# A nanobody on the helix and strand of a DUF2294 protein

The surface covered by this nanobody consisted mainly of a helix, the loop that followed it and a neighbouring β-strand. It belonged to a DUF2294 domain-containing protein from Solirubrobacterales, and it mixed small hydrophobic side chains with polar and charged ones.

Target sequence: MRSAISQAIVRIHAEYYGKGATQAKTYVWDNLVVTVLRDVLTVAERTLIEVDRADTVRDVRAKFQFSLEPTFRAAVERLTGRRVHSFMSQVDPGNGCGVEVFVLEPLAQGNDDDGPAAA

Starting nanobody: QVQLVESGGGLVQAGGSLRLSCAASGFTFSDEDTYWYRQAPGKEREWVAAIDDEGGDKRYADSVKGRFTISRDNAKNTVYLQMNSLKPEDTAVYYCNVWAEDDNFWFESYWGQGTQVTVSA

Predicted structure:
């Protein structure tokens, strides 16, 4: 499940930005799913950072992540079998890292922590 | 370490066939989806085909549907691309690709060195 989520998130980044992350790591704790992404910036975005326009990169990424929220939710819901209650996303332009955070709704039958701990 | 080694490329006339192989090591091959990509001179690398970990779900780019067949043998840690009815447009370096977790659980992409396929008119 972790690697499938990482794969889906990386693919969404590649499809919509033309460049996916080069690494991803997914953590699953109860109803919390977090995917950390490395090397998420395009060449154009790195150029903007070099000319002191990191705020522009952060703002544009935030707007795209908001627009992509339904796509991210659908992928995680399909792979976990659980509904997503909240989605949060951030990019750190200075380090080229991103994070996707999904807070899942509790399992309908109350056995929501049955999944193995991470790794 | 994860390693992927492509083989089976070569020179073939239009209408001919080739079978590419990709031997995998250094990860649990049977757990991961596997992909073929190609890159023609002066063009971006493009996706060609995908196969899931069990081999039941196979997907193809529109440009190769009906001509190419992806398959895998998990006992041999190998993925194959059967290329039939080859066209000059299929001329490219062909790469196999996998995404897998490393020893630190980072999910990342691995590529082989590629194998050249040249289709003459």
């Amino acid at each position: 499940m972790r690697s499938a989520i990482s794969q889906a998130i990386v693919r969404i980044h590649a499809e919509y930005y033309g460049k996916g992350a080069t690494q991803a790591k997914t953590y699953v704790w109860d109803n919390l799913v977090v995917t950390v992404l490395r090397d998420v910036l395009t060449v154009a975005e790195r150029t903007l950072i070099e000319v002191d326009r990191a705020d522009t990169v952060r703002d544009v990424r935030a707007k795209f992540q908001f627009s992509l929220e339904p796509t991210f939710r659908a992928a995680v819901e399909r792979l976990t079998g659980r509904r997503v209650h909240s989605f949060m996303s951030q990019v750190d332009p200075g380090n080229g890292c991103g994070v996707e955070v999904f807070v899942l709704e509790p399992l309908a039958q109350g056995n929501d922590d049955d999944g193995p701990a991470a790794a | 370490q994860v390693q992927l080694v492509e083989s089976g490329g070569g020179l073939v006339q239009a209408g001919g066939s080739l079978r590419l192989s990709c031997a995998a090591s250094g990860f649990t091959f049977s757990d991961e989806d596997t992909y073929w990509y190609r890159q023609a001179p002066g063009k971006e690398r493009e996706w060609v085909a995908a196969i899931d970990d069990e081999g039941g779900d196979k997907r193809y780019a529109d440009s190769v549907k009906g001509r190419f067949t992806i398959s895998r043998d998990n006992a041999k840690n190998t993925v194959y691309l059967q290329m039939n009815s080859l066209k000059p447009e299929d001329t490219a370096v062909y790469y196999c690709n996998v995404w897998a977790e490393d020893d630190n659980f980072w999910f990342e992409s691995y590529w082989g060195q590629g194998t050249q396929v040249t289709v003459s008119a």

Structures and outcomes alike came from computed predictions of the interface, and no affinity was measured. Numbering is sequential along each chain and follows no antibody scheme.

At the start, the binder's CDR3 lay along the target strand. Its Trp106 covered target Gln23, Ala24, Lys25, Val36 and Arg38, while its Phe107 and Trp99 reached the helix. In CDR1, Tyr35 hydrogen-bonded to target Arg11. A script chose the mutations, all in the binder, and built each mutant on the best design so far, called the working design here.

## CDR1 and CDR3 against the helix

With Asp33Thr and Phe107Leu engineered into the binder, the target was predicted to find it a far tighter partner. Binder Phe107 had rested on target Ser3, Ser6 and Gln7. The leucine gave up Ser3, added target Val10 and Ala24, and kept the main-chain hydrogen bond to Ala24, so a smaller, branched side chain may have fitted better between helix and strand. Binder position 33 only grazed the helix before and after.

Elsewhere, binder Glu32 gained a hydrogen bond to target Gln7, binder Glu44 engaged target Val43, and binder Glu101 eased off target Ser3. Neither mutation could be credited separately, and both entered the working design.

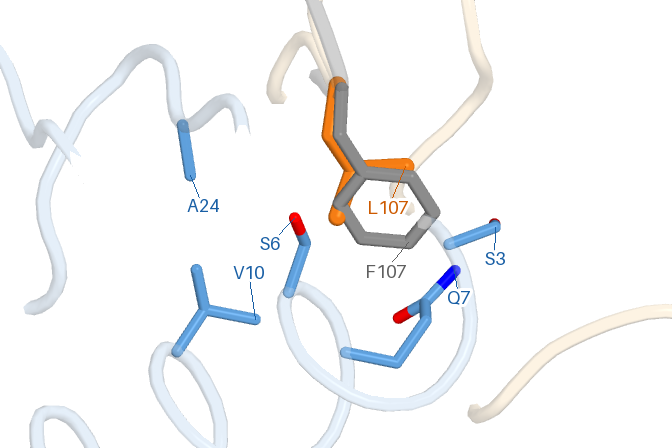
Phe107Leu, with the old side chain in gray, the new one in orange, and target Ser3, Ser6, Gln7, Val10 and Ala24 in blue. Dashes in these pictures mark polar contacts in a single prediction; only those that persist from model to model count as bonds in the text.

Our model estimated that Thr33Asp with Gly55Asp greatly diminished binding. Binder Thr33 had only brushed target Arg11, and Gly55 in CDR2 had made no lasting contact. The mutant could not be placed reliably on the target, which those sparse contacts did not explain. The working design stood.

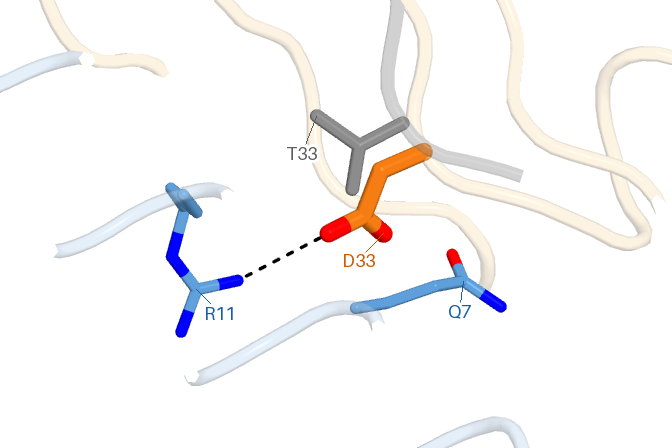
Thr33Asp beside target Gln7 and Arg11.

Once Arg59Lys, Asn104Tyr, Leu107Phe and Ser109Ala were made, the binder was expected to grip far more loosely than the working design, and the set was dropped. No dependable complex emerged. Binder Arg59 had formed a salt bridge with target Glu15, while binder Asn104, Leu107 and Ser109 had used their backbones to hydrogen-bond with target Lys25, Ala24 and Thr22, respectively. Such bonds can survive a substitution, but only if the loop keeps its shape, and these CDR3 changes may have disturbed it.

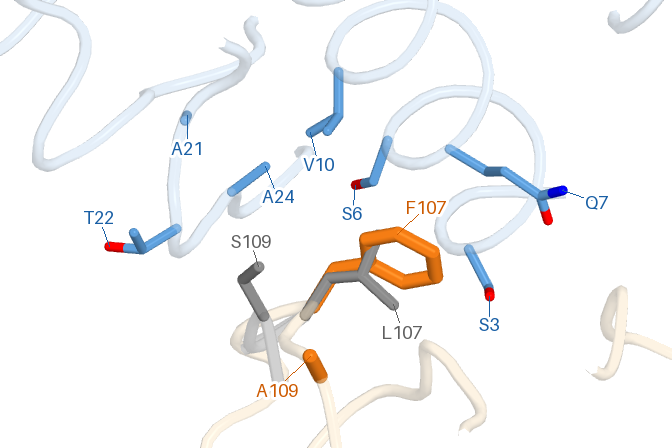
Leu107Phe and Ser109Ala with target Ser3, Ser6, Gln7, Val10, Ala21, Thr22 and Ala24.

What happened to predicted binding with Tyr35Trp and Ser109Thr was that it fell steeply, and neither was kept. Binder Tyr35 had leaned on target Arg11, and binder Ser109 had sat against target Thr22. Both replacements added bulk, so crowding was a plausible cause, although the mutant's position was too uncertain to confirm it.

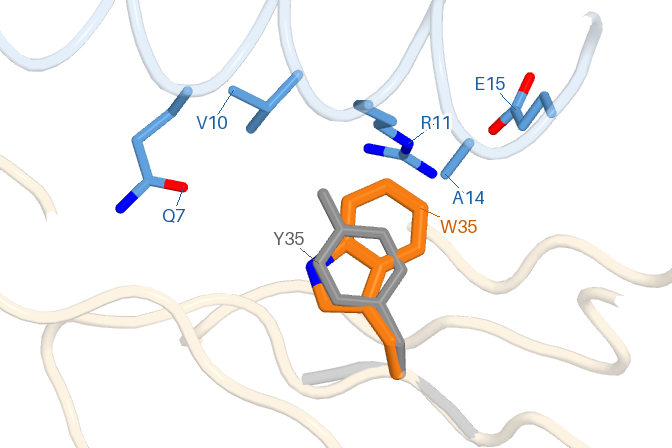
Tyr35Trp, with the mutant laid onto the earlier design's pose, near target Gln7, Val10, Arg11, Ala14 and Glu15.

When Tyr35Phe, Arg59Asn, Phe105Leu and Ser109Met were introduced, what we saw was much looser computed binding. The mutant found no convincing pose and was set aside. Asparagine at binder position 59 could not supply the salt bridge to target Glu15, and methionine put a longer side chain beside target Thr22. The binder also lost a hydroxyl near target Arg11 and the lightly engaged ring of its Phe105. Any of these might have contributed.

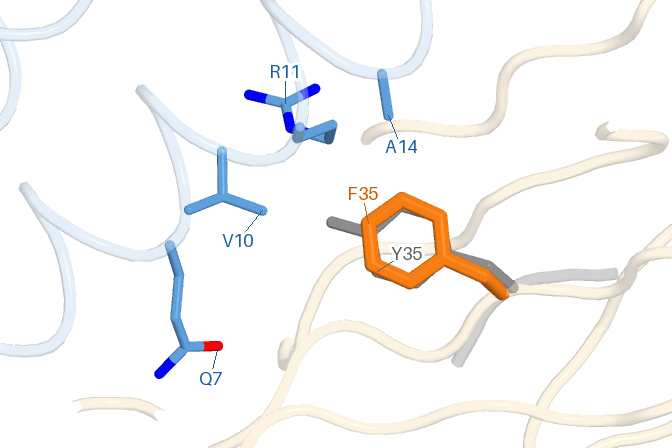
Tyr35Phe beside target Gln7, Val10, Arg11 and Ala14.

## The strand edge and the neighbouring helix face

When Glu101Ser and Glu108Phe went ahead, the working design remained by far the better predicted binder. The new serine hydrogen-bonded to target Ser3, which the glutamate had hardly reached. The phenylalanine still lay against target Gln23 but could not hydrogen-bond to it as binder Glu108 had. That amide may have needed a polar partner more than it needed a ring.

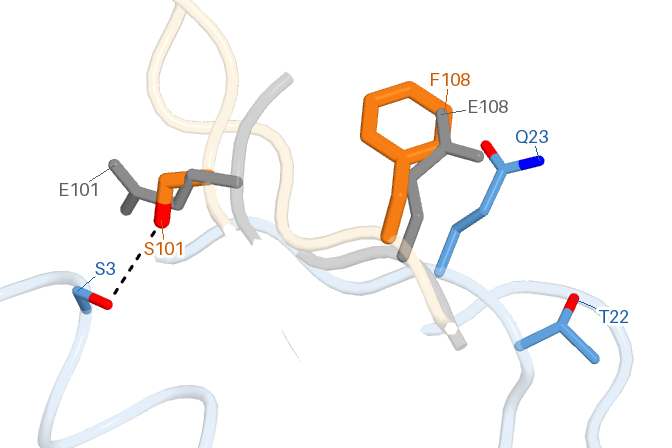
Glu108Phe and Glu101Ser with target Ser3, Thr22 and Gln23.

Engineering in Asp52Glu and Trp99Tyr gave the target a far tighter partner in the prediction. In CDR2, Asp52 had scarcely reached target Arg11, whereas glutamate, longer by one methylene, lay against it and formed a salt bridge. In CDR3, Trp99 had spread over target Val10, Ala21, Thr22 and Gln23. Tyrosine kept the Val10 and Ala21 contacts, hydrogen-bonded to the Ala21 backbone, and bonded through its own backbone to target Gln7.

Binder Glu32 lost its bond to that glutamine, but better polar pairing at either mutated site, or both, apparently outweighed the loss. Both mutations were carried forward.

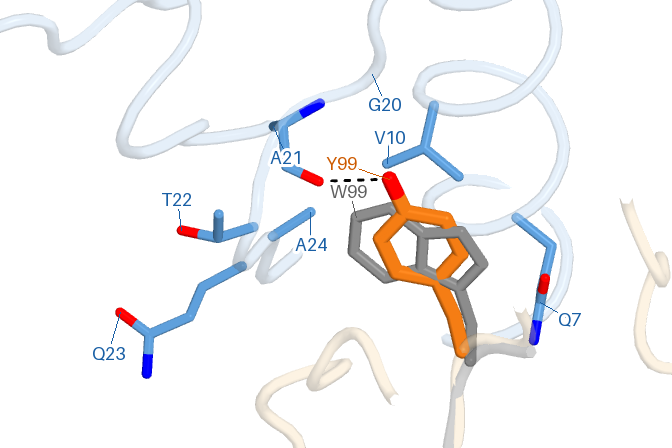
Trp99Tyr among target Gln7, Val10 and Gly20 through Ala24.

Our model estimated that Tyr35Leu, Asn104Ser, Leu107Gly and Glu108Ser together weakened binding severely. They yielded no trustworthy complex and were discarded. Glycine removed the side chain that had nestled against target Ser6, Gln7 and Ala24, and probably loosened the backbone paired with Ala24. The aromatic ring over target Arg11 and Ala14 disappeared too, so the blame could not be localized.

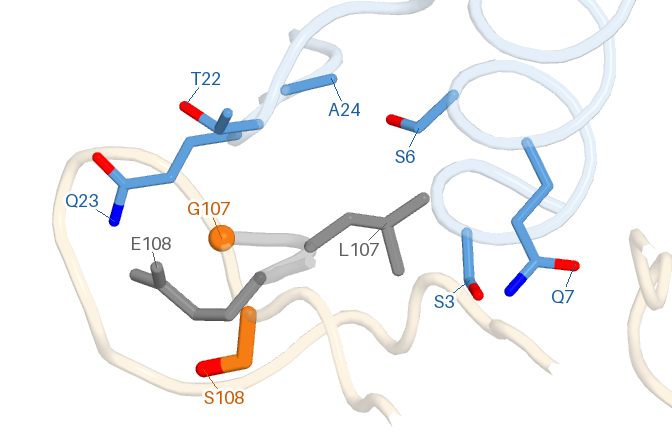
Leu107Gly and Glu108Ser with target Ser3, Ser6, Gln7, Thr22, Gln23 and Ala24.

Once Glu101Phe and Glu108Ser were made, the modelled grip was looser than that of the working design, which stayed in place. The phenylalanine settled against target Ser3. The serine preserved a hydrogen bond to target Gln23 but no longer packed along it. This suggested that binder position 108 benefited from length as well as polarity, although the ring at 101 might have carried its own cost.

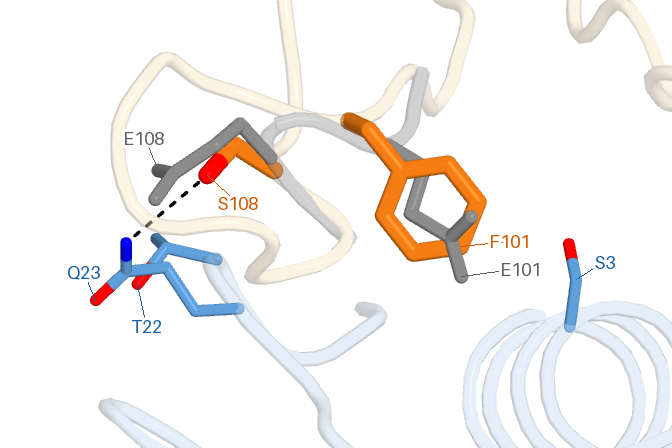
Glu108Ser and Glu101Phe with target Ser3, Thr22 and Gln23.

## Around target Arg11 and Gln23

With Thr33Asp and Gly55Asp made on this working design, predicted binding stayed about where it was, and the pair was not adopted. Binder Asp33 formed a salt bridge with target Arg11, binder Glu32 regained its bond to target Gln7, and binder Asp55 found no steady partner. The cost of drawing charges out of water may have offset the new bridge. The same pair had fared very badly before Glu52 and Tyr99 were in the binder, so its effect depended on the surrounding sequence.

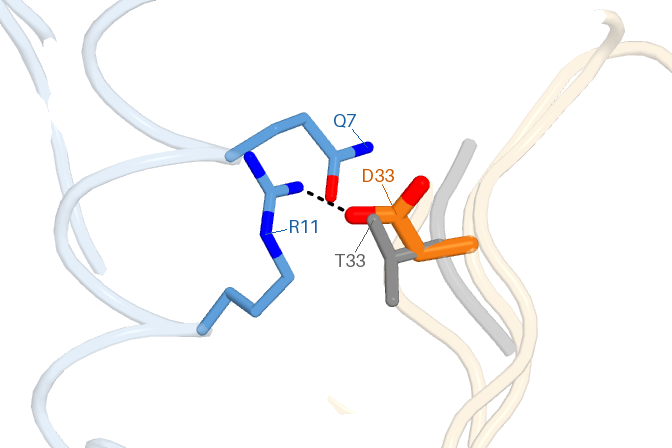
Thr33Asp with target Gln7 and Arg11.

Introducing Tyr35Lys and Glu108Asp gave much looser predicted binding, and both were rejected. With no reliable pose, the cause could only be inferred. Lysine replaced the ring lying on target Arg11 with a like charge, and aspartate shortened the side chain that had reached target Gln23.

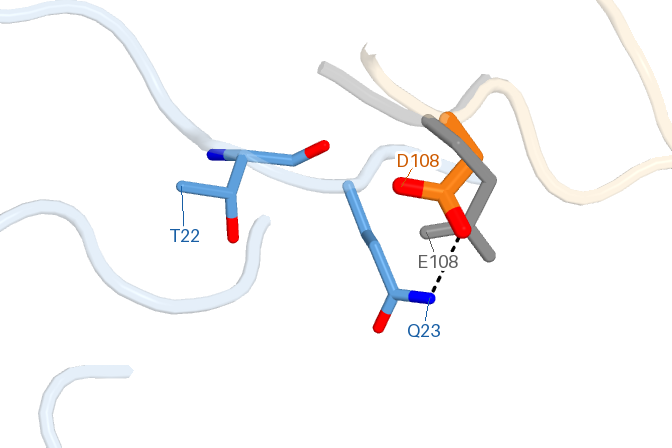
Glu108Asp beside target Thr22 and Gln23.

After Tyr99Val and Trp106Gln, the working design was still the better binder by a wide computed margin. The mutant had no well-defined place on the target. Valine lacked the reach and hydroxyl with which tyrosine had engaged target Val10 and Ala21, while glutamine lacked the broad face that tryptophan had laid across the target's strands. Losing either aromatic residue could have been costly.

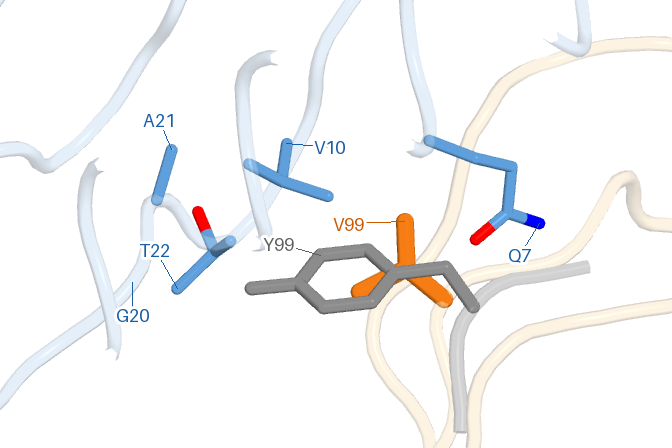
Tyr99Val, with the mutant laid onto the earlier design's pose, near target Gln7, Val10, Gly20, Ala21 and Thr22.

With Tyr35Ser, Tyr99Ile, Glu101Asp and Asn104Tyr built in, the target was expected to find the binder a far looser partner, and none was retained. Again the complex could not be modelled with confidence. Binder Glu101 had been peripheral, and binder Asn104 had reached target Lys25 through its backbone. The likelier losses were the two tyrosine rings, which had covered target Val10, Arg11, Ala14 and Ala21 between them.

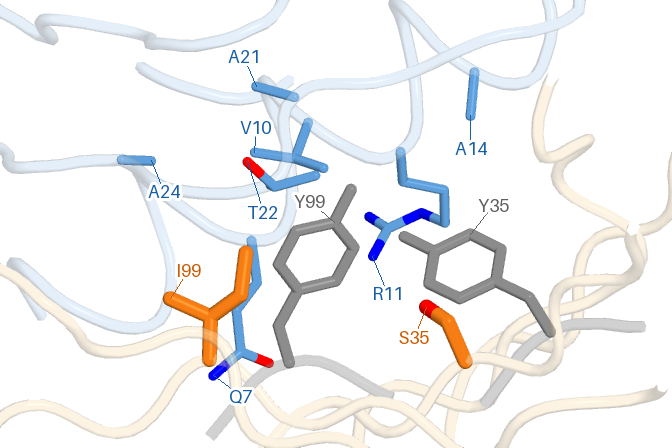
Tyr99Ile and Tyr35Ser with target Gln7, Val10, Arg11, Ala14, Ala21, Thr22 and Ala24.

Our model estimated that Glu32Asn, Thr33Asp, Phe105Gly and Glu108Arg boosted binding, and all four joined the working design. Binder Asn32 turned a glancing contact with target Gln7 into a hydrogen bond. Binder Asp33 formed a salt bridge with target Arg11, as did the unmutated Asp57 in CDR2, although binder Glu44 lost its bond to the backbone of target Val43.

Glycine at binder position 105 skimmed target Ala24 and Lys25 much as phenylalanine had. Binder Arg108 kept both the packing and the hydrogen bond with target Gln23 despite the reversed charge, which made chemical sense because a neutral amide can both donate and accept. The gain may have come from the helix contacts, but no mutation was tested alone.

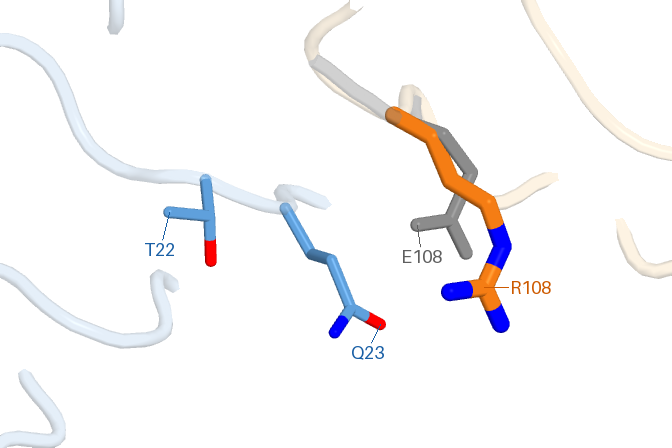
Glu108Arg beside target Thr22 and Gln23.

## The sheet face and the middle of the helix

Once Asn32Leu and Trp106Asp were made, the binder was predicted to hold the target more loosely, so the working design was unchanged. Leucine could not keep the hydrogen bond to target Gln7. Aspartate gained a salt bridge with target Lys25 and still touched Gln23, but surrendered the tryptophan's contacts with target Ala24, Val36 and Arg38. Binder Asp57 also let go of target Arg11. The new charge pair apparently could not repay these losses, even with binder Glu44 bonding again to target Val43 and binder Leu107 reaching target Val10.

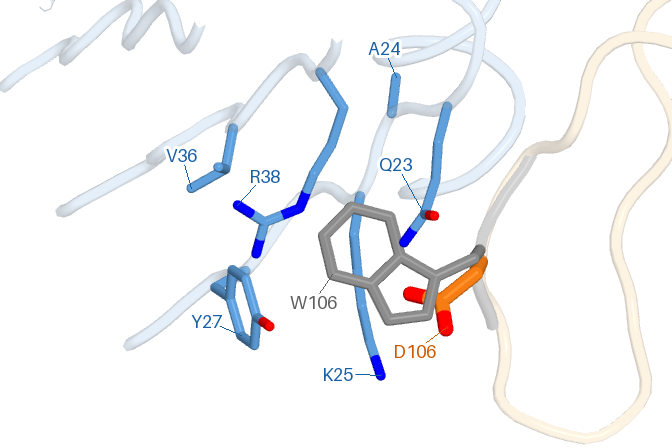
Trp106Asp with target Gln23, Ala24, Lys25, Tyr27, Val36 and Arg38.

What happened with Tyr35Ile and Arg108Lys was that modelled binding went down, and the pair was left behind. Binder Tyr35 had covered target Arg11 and Ala14 and hydrogen-bonded to the Arg11 backbone, whereas isoleucine merely grazed Ala14. Lysine stayed against target Gln23 without the hydrogen bond. The changes seemed to spread, since binder Trp47, Asp57 and Tyr99 lost interactions with target Gly18, Arg11 and Gln7, respectively, while the backbone of binder Asp31 picked up Gln7.

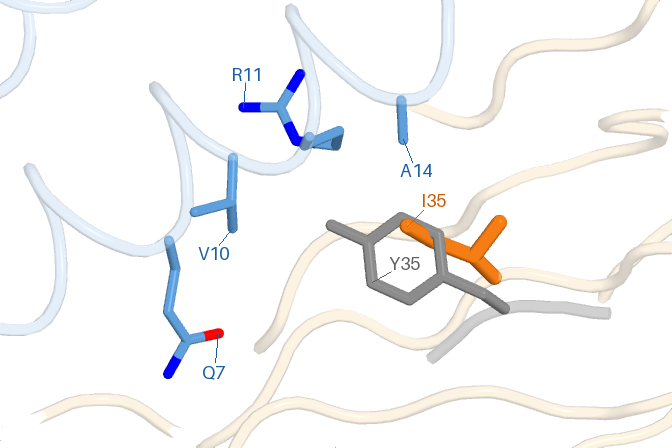
Tyr35Ile beside target Gln7, Val10, Arg11 and Ala14.

When Asp33Lys, Arg59Leu, Leu107Arg and Ser109Asn were introduced, we saw far looser predicted binding and no credible pose, so none was kept. Lysine put a positive charge where the binder had paired with target Arg11, and leucine removed the partner of target Glu15. Arginine brought a long, charged side chain to the site between helix and strand, and asparagine added bulk beside target Thr22. Each was a plausible contributor.

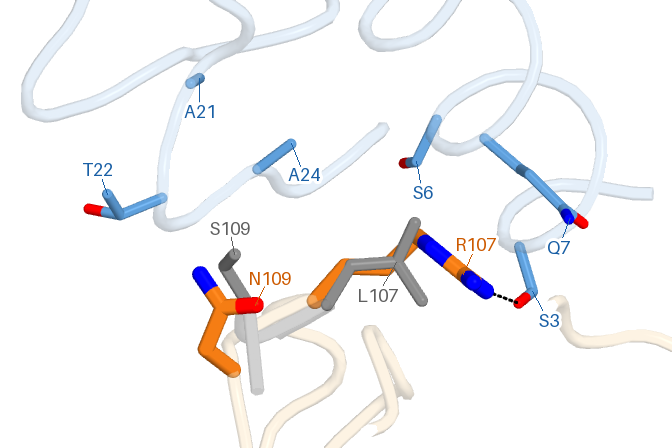
Leu107Arg and Ser109Asn with target Ser3, Ser6, Gln7, Ala21, Thr22 and Ala24.

## The whole interface

The best design overall carried Glu32Asn, Asp52Glu, Trp99Tyr, Phe105Gly, Phe107Leu and Glu108Arg, with position 33 back at its original aspartate. It was predicted to bind far better than the starting nanobody, and its interface was modelled with confidence.

Final nanobody: QVQLVESGGGLVQAGGSLRLSCAASGFTFSDNDTYWYRQAPGKEREWVAAIEDEGGDKRYADSVKGRFTISRDNAKNTVYLQMNSLKPEDTAVYYCNVYAEDDNGWLRSYWGQGTQVTVSA

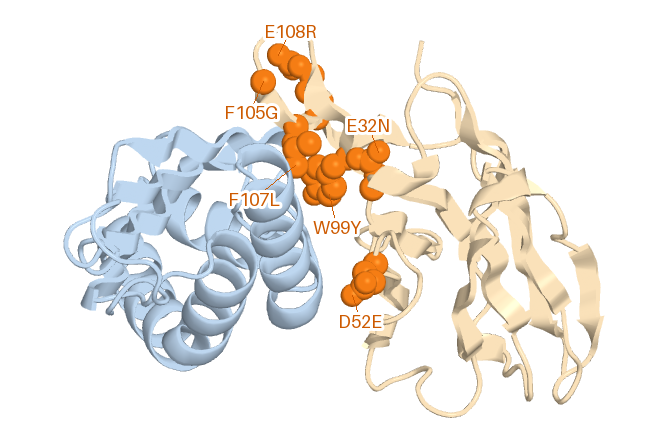
The final complex, with the target in pale blue, the binder in pale orange, and side chains that differ from the start as orange spheres.

Because mutations always came in groups, the preferences at single positions remained inferences. On the helix, the predictions favored acidic binder residues within reach of target Arg11, drawn from Asp33, Glu52 and Asp57, along with binder Arg59 opposite target Glu15 and a polar residue at binder position 32 for target Gln7. They also favored tyrosines at binder positions 35 and 99, each combining ring packing with a hydrogen bond to the target backbone. The binder's framework Tyr37 and Trp47 held the target loop but were never varied.

Along the strand, the predictions favored preserving the backbone bonds of binder Asn104, Leu107 and Ser109. The preferred binder side chains were a broad aromatic at 106, a compact hydrophobic one at 107, a long hydrogen-bonding one at 108 and a small serine at 109, while 105 needed none. They argued against replacing the rings at binder positions 35, 99 and 106 with smaller groups, setting lysine against target Arg11, or trading broad packing for an isolated salt bridge.